The target is an AsnC family transcriptional regulator from Actinomycetes.

Target sequence: MDTTDRQLLDALRSNARATYAELARVVGLSAPAVHERVSKLESNGVITGYHAAVAPESLGYSMSALIGVNMSDNANVDAIASALSDVVQVEDLWLVAGDESYIAKVRVADIGGLGVAMRAVNDVPGVRSTKTTVVIETKFEGRVQSADTANGQ

Starting minibinder: SEEERRRNFELNIPYRNKDGEIETATIDINLSGSTLEEVREQIKEQLTQYLPDDEEAFQEILDIVMKIVKGAMQ

Structure prediction before any mutation:
Amino acid sequence: MDTTDRQLLDALRSNARATYAELARVVGLSAPAVHERVSKLESNGVITGYHAAVAPESLGYSMSALIGVNMSDNANVDAIASALSDVVQVEDLWLVAGDESYIAKVRVADIGGLGVAMRAVNDVPGVRSTKTTVVIETKFEGRVQSADTANGQ
Amino acid sequence: SEEERRRNFELNIPYRNKDGEIETATIDINLSGSTLEEVREQIKEQLTQYLPDDEEAFQEILDIVMKIVKGAMQ
Repeated sequence: MDTTDRQLLDALRSNARATYAELARVVGLSAPAVHERVSKLESNGVITGYHAAVAPESLGYSMSALIGVNMSDNANVDAIASALSDVVQVEDLWLVAGDESYIAKVRVADIGGLGVAMRAVNDVPGVRSTKTTVVIETKFEGRVQSADTANGQ
Repeated sequence: SEEERRRNFELNIPYRNKDGEIETATIDINLSGSTLEEVREQIKEQLTQYLPDDEEAFQEILDIVMKIVKGAMQ
């Protein structure tokens, strides 16, 4: 992946609706040449998709929480992750170092819904206990990092 | 049955103290207790440590936690 590809990635992550003509002006190529590069980035899995960013509050999701998950002794790590991925309230799931094995971010419509999500996570086979921390305020989430590795050193 | 597994939840929930600052209450919820009223008494006992002198805030937080409990029991 060269500098031009990195510039295209940054431009698309800032505006996924940029036309190939607009991108071509950014990188100093023809629109067909940009199209070829973008298509290759898609087929190689560097670009994994395009999605609208939607404010969760606009959909009625007013609350989030982080649920730390402790596993039973001899629990299967991959089986638990698979089962947790089926809990619809879970937006993010991380295998973490420390006292808890997983942290799941859940998003719900209200306080009662948080209780439902807590139970759904706790009912997953192999989960011994959970610790739920209510998010007071989301300062930001989903921030993208620059594709320019020269600044990421 | 497998459904009788341990039902302890730890909850970290924000509350506003008398100075208007946000603090955290750590509440252990044990649903092995058979009734909502038994669970409610367990929660009240724990909340007293955080809100001993503010009856209005105490009741507000208790109501919030009981909504979570009701959702978790469904």

All structures and outcomes here are computed predictions, judged at the binding interface, and none has been measured.

Each variant is compared with the template, the best design so far, which at first is the starting minibinder. The first mutation is M73R, in the binder's third helix, where Met73 only grazes the target's Arg119. The modelled interface is essentially unchanged. Arginine grazes the same residue and adds no firm contact, so the template stays.

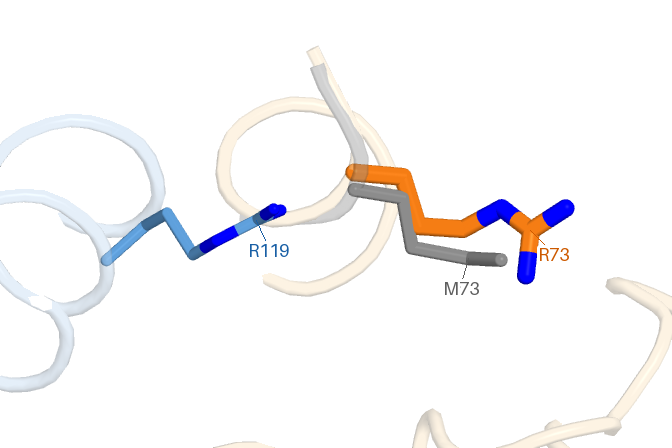
M73R beside the target's Arg119, with the old side chain in gray, the new one in orange and the target in blue. These views use one predicted model apiece and draw its polar contacts as dashes; some don't hold up in repeat predictions, and the text doesn't count them.

I64M, in the same helix, replaces an isoleucine that rests against the target's Ile111. By the model, this variant is about as likely to bind as the template. Methionine keeps the contact, suggesting that a flexible hydrophobic chain serves as well as a branched one. Ile64 is retained.

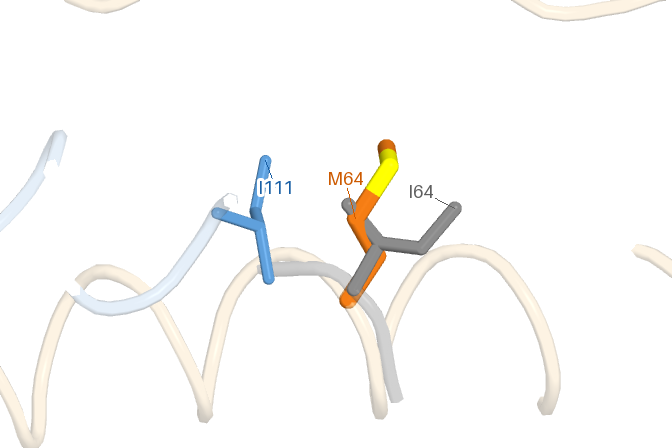
I64M and the target's Ile111.

F9I alters the binder's first strand, where Phe9 lies against Met118, Arg119 and Asn122 on a target helix. The modelled interface deteriorates. Isoleucine reaches Met118 and Asn122 but not Arg119, probably because it lacks the ring's length and broad face. Elsewhere, the binder's Asn8 gains a backbone hydrogen bond to the target's Thr130, its Leu11 meets Met118, and its Arg7 is no longer near the like-charged Arg119. These changes do not compensate, and Phe9 stays.

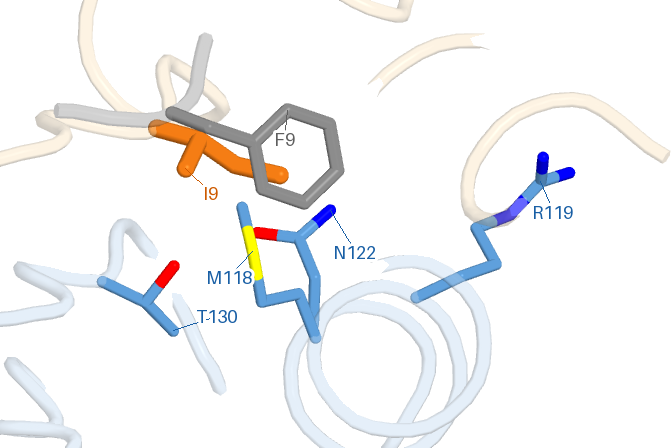
F9I with the target's Met118, Arg119, Asn122 and Thr130.

In the binder's second strand, I22L swaps out a side chain that contacts Ile136 in a target loop. The prediction hardly moves. Leucine covers Ile136 too, so the exact branching seems unimportant, and the template is kept.

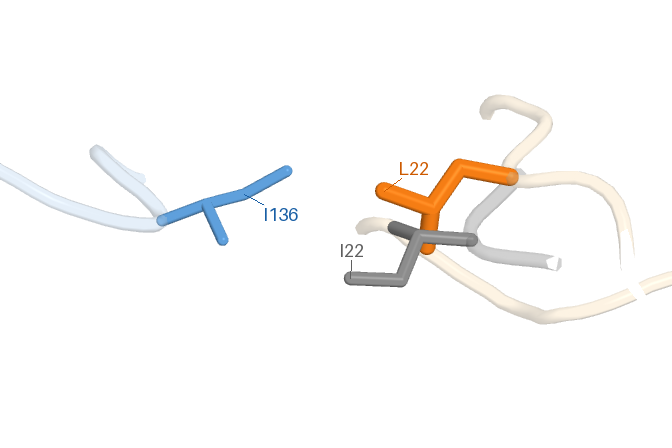
I22L and the target's Ile136.

K67L removes a charge from the third helix, where Lys67 leans on the target's Ile111. The modelled interface neither improves nor deteriorates. Leucine makes the same contact, and the hydrocarbon part of lysine may already supply all the nonpolar surface needed. The mutation is not adopted.

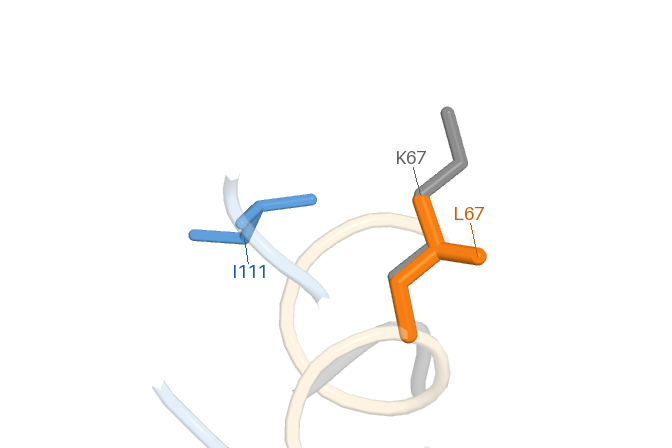
K67L and the target's Ile111.

G71I adds a side chain to the third helix at a glycine that lightly brushes the target's Gly112, Gly115 and Val116. This variant is far less likely to bind, by the model. Isoleucine presses against those residues, while the binder's Phe9 loses its contact with the target's Arg119, and Arg7 also parts from that residue. The helices probably approach too closely here to admit a bulky group without shifting. Gly71 remains.

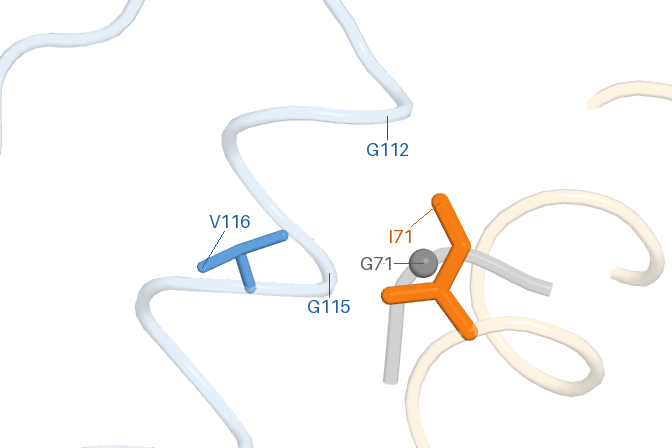
G71I facing the target's Gly112, Gly115 and Val116.

F9K puts lysine in place of the ring that covers the target's Met118, Arg119 and Asn122. The modelled interface deteriorates sharply. Like isoleucine, lysine keeps Met118 and Asn122 but loses Arg119, and it also brings a positive charge toward that arginine, which may explain the larger penalty. The binder's backbone hydrogen bond to Arg119 moves from Ala72 to Gln74, Leu11 gains contact with Met118, and Arg7 separates from Arg119. The variant is discarded.

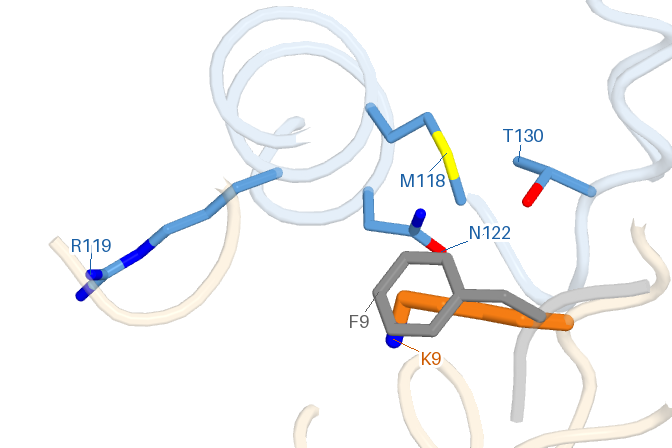
F9K with the target's Met118, Arg119, Asn122 and Thr130.

N12Q lengthens a residue in the binder's first strand. Asn12 forms backbone hydrogen bonds with the target's Thr132 and Val134, and it both touches and hydrogen-bonds to Thr133. The model finds binding about equally likely. Glutamine preserves all of this and also reaches the target's Lys131, to no evident benefit. The strand pairing seems indifferent to the extra length, and Asn12 is kept.

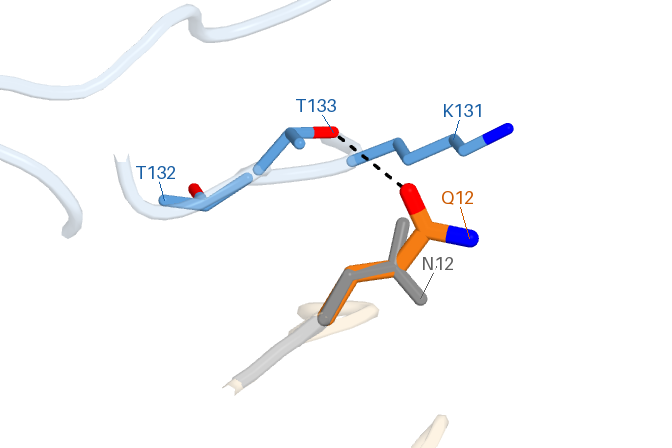
N12Q alongside the target's Lys131, Thr132 and Thr133.

R7N changes the binder's first helix, where Arg7 sits close to another positive charge, the target's Arg119. The modelled interface improves. Asn7 hydrogen-bonds to Arg119, and the backbone of the binder's Arg6 now does so as well. The likely reason is that a repulsion gives way to a neutral amide whose oxygen can accept a hydrogen bond from arginine. This variant becomes the template.

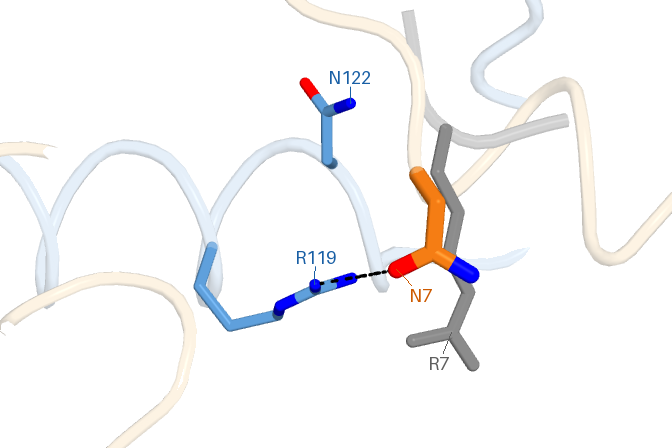
R7N with the target's Arg119 and Asn122.

L11Y enlarges a first-strand residue that, in the new template, nestles against the target's Met118 and Thr132. By the model, binding becomes much less likely. Tyrosine holds Met118 but loses Thr132. Further along the strand, the binder's Asn12 loses its backbone hydrogen bond to the target's Val134, and Pro14 loses contact with that residue too. The ring probably does not fit and pries the paired strands apart. New contacts from the binder's Arg5 to the target's Val127 and Arg128 do not offset this, so Leu11 stays.

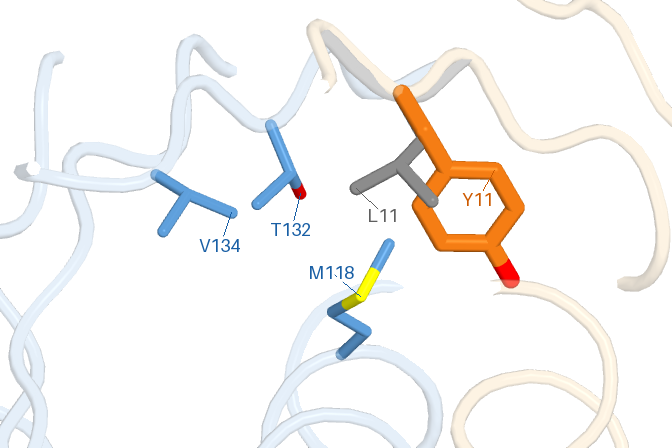
L11Y with the target's Met118, Thr132 and Val134.

N12R replaces the asparagine that pairs with the target's Thr132 and Val134 through its backbone and hydrogen-bonds to Thr133. The modelled interface holds level. Arginine gives up the Thr133 hydrogen bond, but lies against Thr133 and Lys131 and keeps the backbone pairing. Together with the glutamine result, this suggests that the main chain matters most here. The template is unchanged.

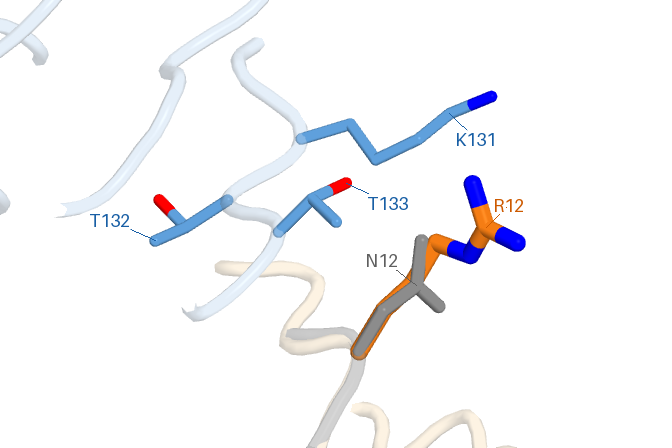
N12R alongside the target's Lys131, Thr132 and Thr133.

M73R is now made on the template carrying Asn7, in which Met73 has no consistent contact with the target. This variant is more likely to bind, by the model. Arg73 has no consistent contact either. The gains appear at the binder's Arg5, which hydrogen-bonds to the backbone of the target's Val127 and rests against Arg128. The effect may be indirect, and the contacts do not explain why the same mutation was neutral earlier. The design with both R7N and M73R becomes the template.

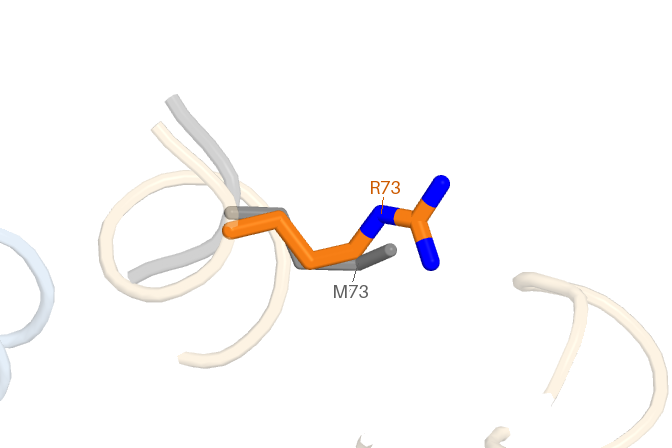
M73R, with no target residue near enough to be drawn.

F9Y adds a hydroxyl to the ring that sits on the target's Met118, Arg119 and Asn122. The modelled interface deteriorates. Tyrosine keeps these contacts and adds a hydrogen bond to Asn122, but the binder's Arg6 and Asn7 lose their bonds to Arg119, and its Arg5 loses the bond to Val127. Accommodating the hydroxyl may displace the first helix. New hydrogen bonds from Arg6 to the backbone of the target's Asp123 and from the binder's Glu10 to Thr130, plus a contact between Leu11 and Met118, fall short of compensating. Phe9 is retained.

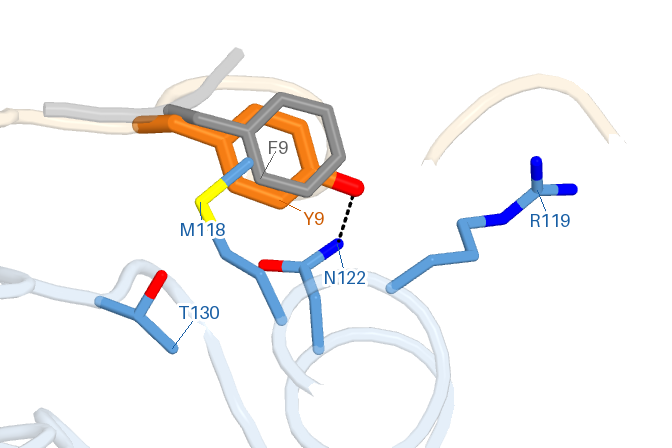
F9Y with the target's Met118, Arg119, Asn122 and Thr130.

I13L changes a first-strand residue that only skims the target's Val134. There is no real change in the modelled interface. Leucine is just as peripheral, which probably leaves little to gain or lose, and the template stands.

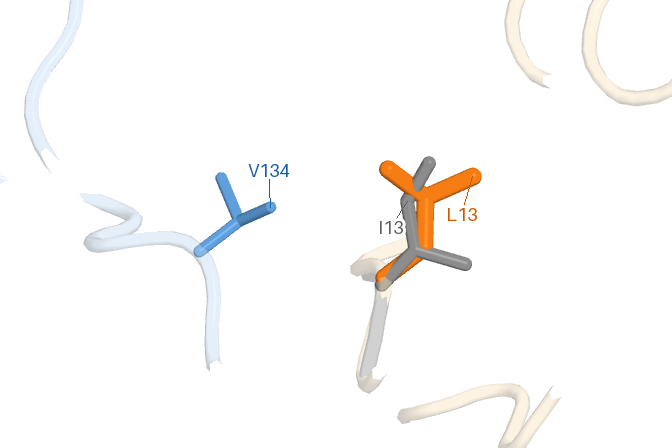
I13L near the target's Val134.

I68V shortens a third-helix side chain that is in contact with the target's Ile111 and Met118. The model rates the variant about as likely to bind. Valine still reaches both, so this hydrophobic patch appears to tolerate a slightly smaller partner. Ile68 stays.

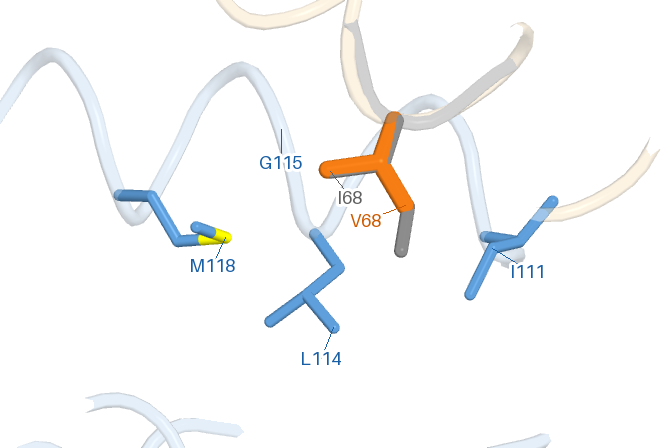
I68V with the target's Ile111, Leu114, Gly115 and Met118.

D19K reverses a charge in a binder loop, where Asp19 makes no lasting contact with the target. The modelled interface is much as before. Lysine also finds no partner, so the charge presumably matters little here, and the mutation is left out.

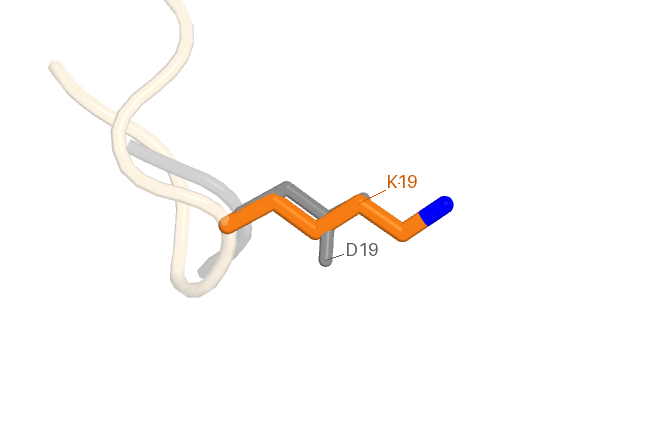
D19K, with no target residue close enough to appear.

E10S trims a first-strand residue that lies along the target's Lys131 and forms a backbone hydrogen bond with Thr132. By the model, binding is neither more nor less likely. Serine maintains both interactions, suggesting that the negative charge beside Lys131 contributes little. The template keeps Glu10.

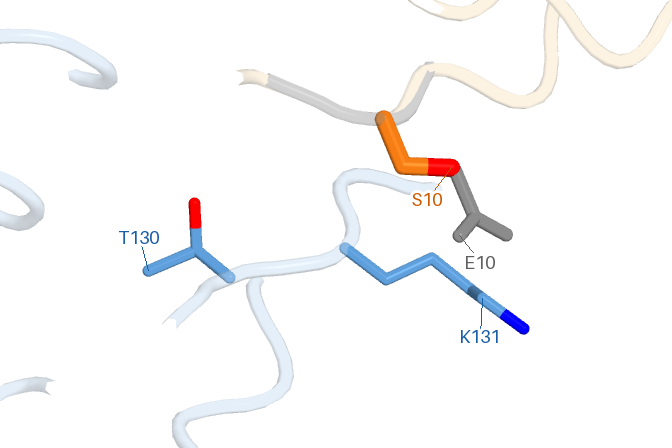
E10S next to the target's Thr130 and Lys131.

N7H substitutes histidine for the asparagine that hydrogen-bonds to the target's Arg119. The variant is less likely to bind, by the model. Histidine only grazes Arg119 and Asn122, and the binder also loses the hydrogen bonds from Arg6 to Arg119 and from Arg5 to Val127, although Glu10 gains a backbone bond to Thr130. The ring probably cannot place an acceptor where the small amide does, so avoiding arginine's charge is only part of what this position needs. Asn7 remains.

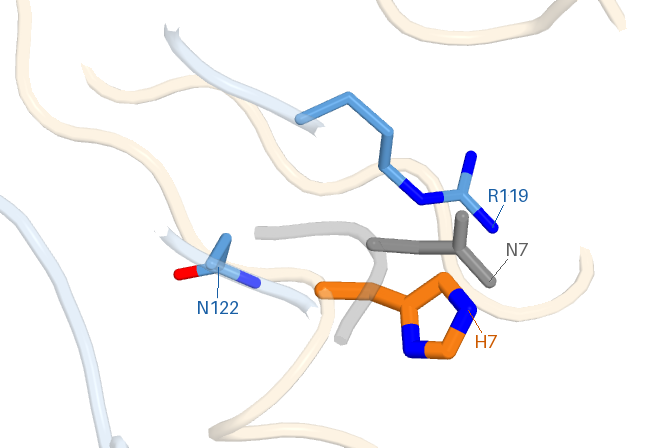
N7H with the target's Arg119 and Asn122.

G71Y places an aromatic ring at the glycine that sits in light contact with the target's Gly112, Gly115 and Val116. The modelled interface deteriorates. Tyrosine lies against these residues, and the binder's Glu10 gains a backbone hydrogen bond to Thr130, so no lost contact explains the result. Crowding between the helices is again plausible. Isoleucine may be the more damaging of the two because it branches right beside the backbone, leaving less freedom to turn away. Gly71 is kept.

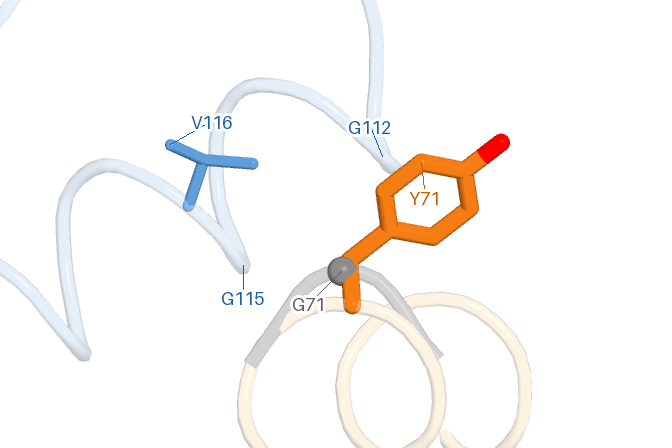
G71Y facing the target's Gly112, Gly115 and Val116.

The best design overall carries R7N and M73R. Its interface is predicted with confidence, and by the model it is far more likely to bind than the starting minibinder.

Final sequence: SEEERRNNFELNIPYRNKDGEIETATIDINLSGSTLEEVREQIKEQLTQYLPDDEEAFQEILDIVMKIVKGARQ

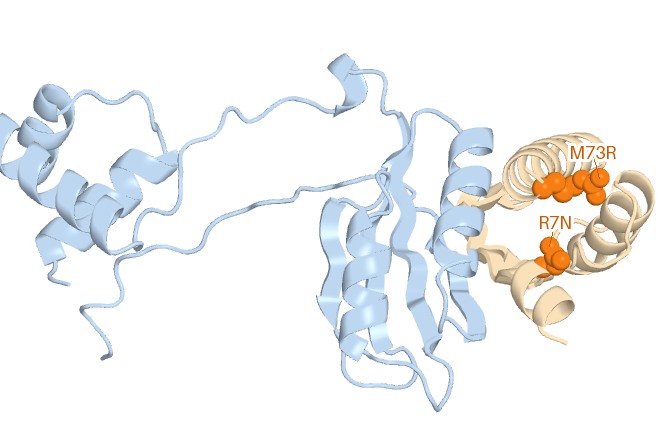
The final complex, with the target in pale blue, the binder in pale orange and the side chains changed from the start as orange spheres.

Against this target, the predictions favor a binder strand that pairs with Thr132 and Val134 through the backbone of binder positions 10 and 12. The side chains at those positions can vary, whereas position 11 does much better with leucine than with tyrosine. Position 9 favors phenylalanine over the target's Met118, Arg119 and Asn122, ahead of isoleucine, tyrosine and especially lysine.

Facing the target's Arg119, the model prefers a small, neutral hydrogen-bond acceptor at position 7, with asparagine ahead of both arginine and histidine. Backbone bonds from the binder's Arg6 and Ala72 also engage Arg119, while its Arg5 reaches the backbone of Asn122 and Val127. Arg73 helps only in the design that already has Asn7, and without a direct contact.

The nonpolar contacts are more forgiving in the predictions. Binder positions 64, 67 and 68 cover the target's Ile111, with 68 also reaching Met118, while Pro14 and position 22 cover Ile136. The aliphatic replacements tried at 22, 64, 67 and 68 are all neutral. Position 71 is best left as glycine. The changes to avoid, by the model, are bulk against the target's Gly112, Gly115 and Val116, a positive charge at position 7 or 9, and anything that opens the strand pairing at Val134.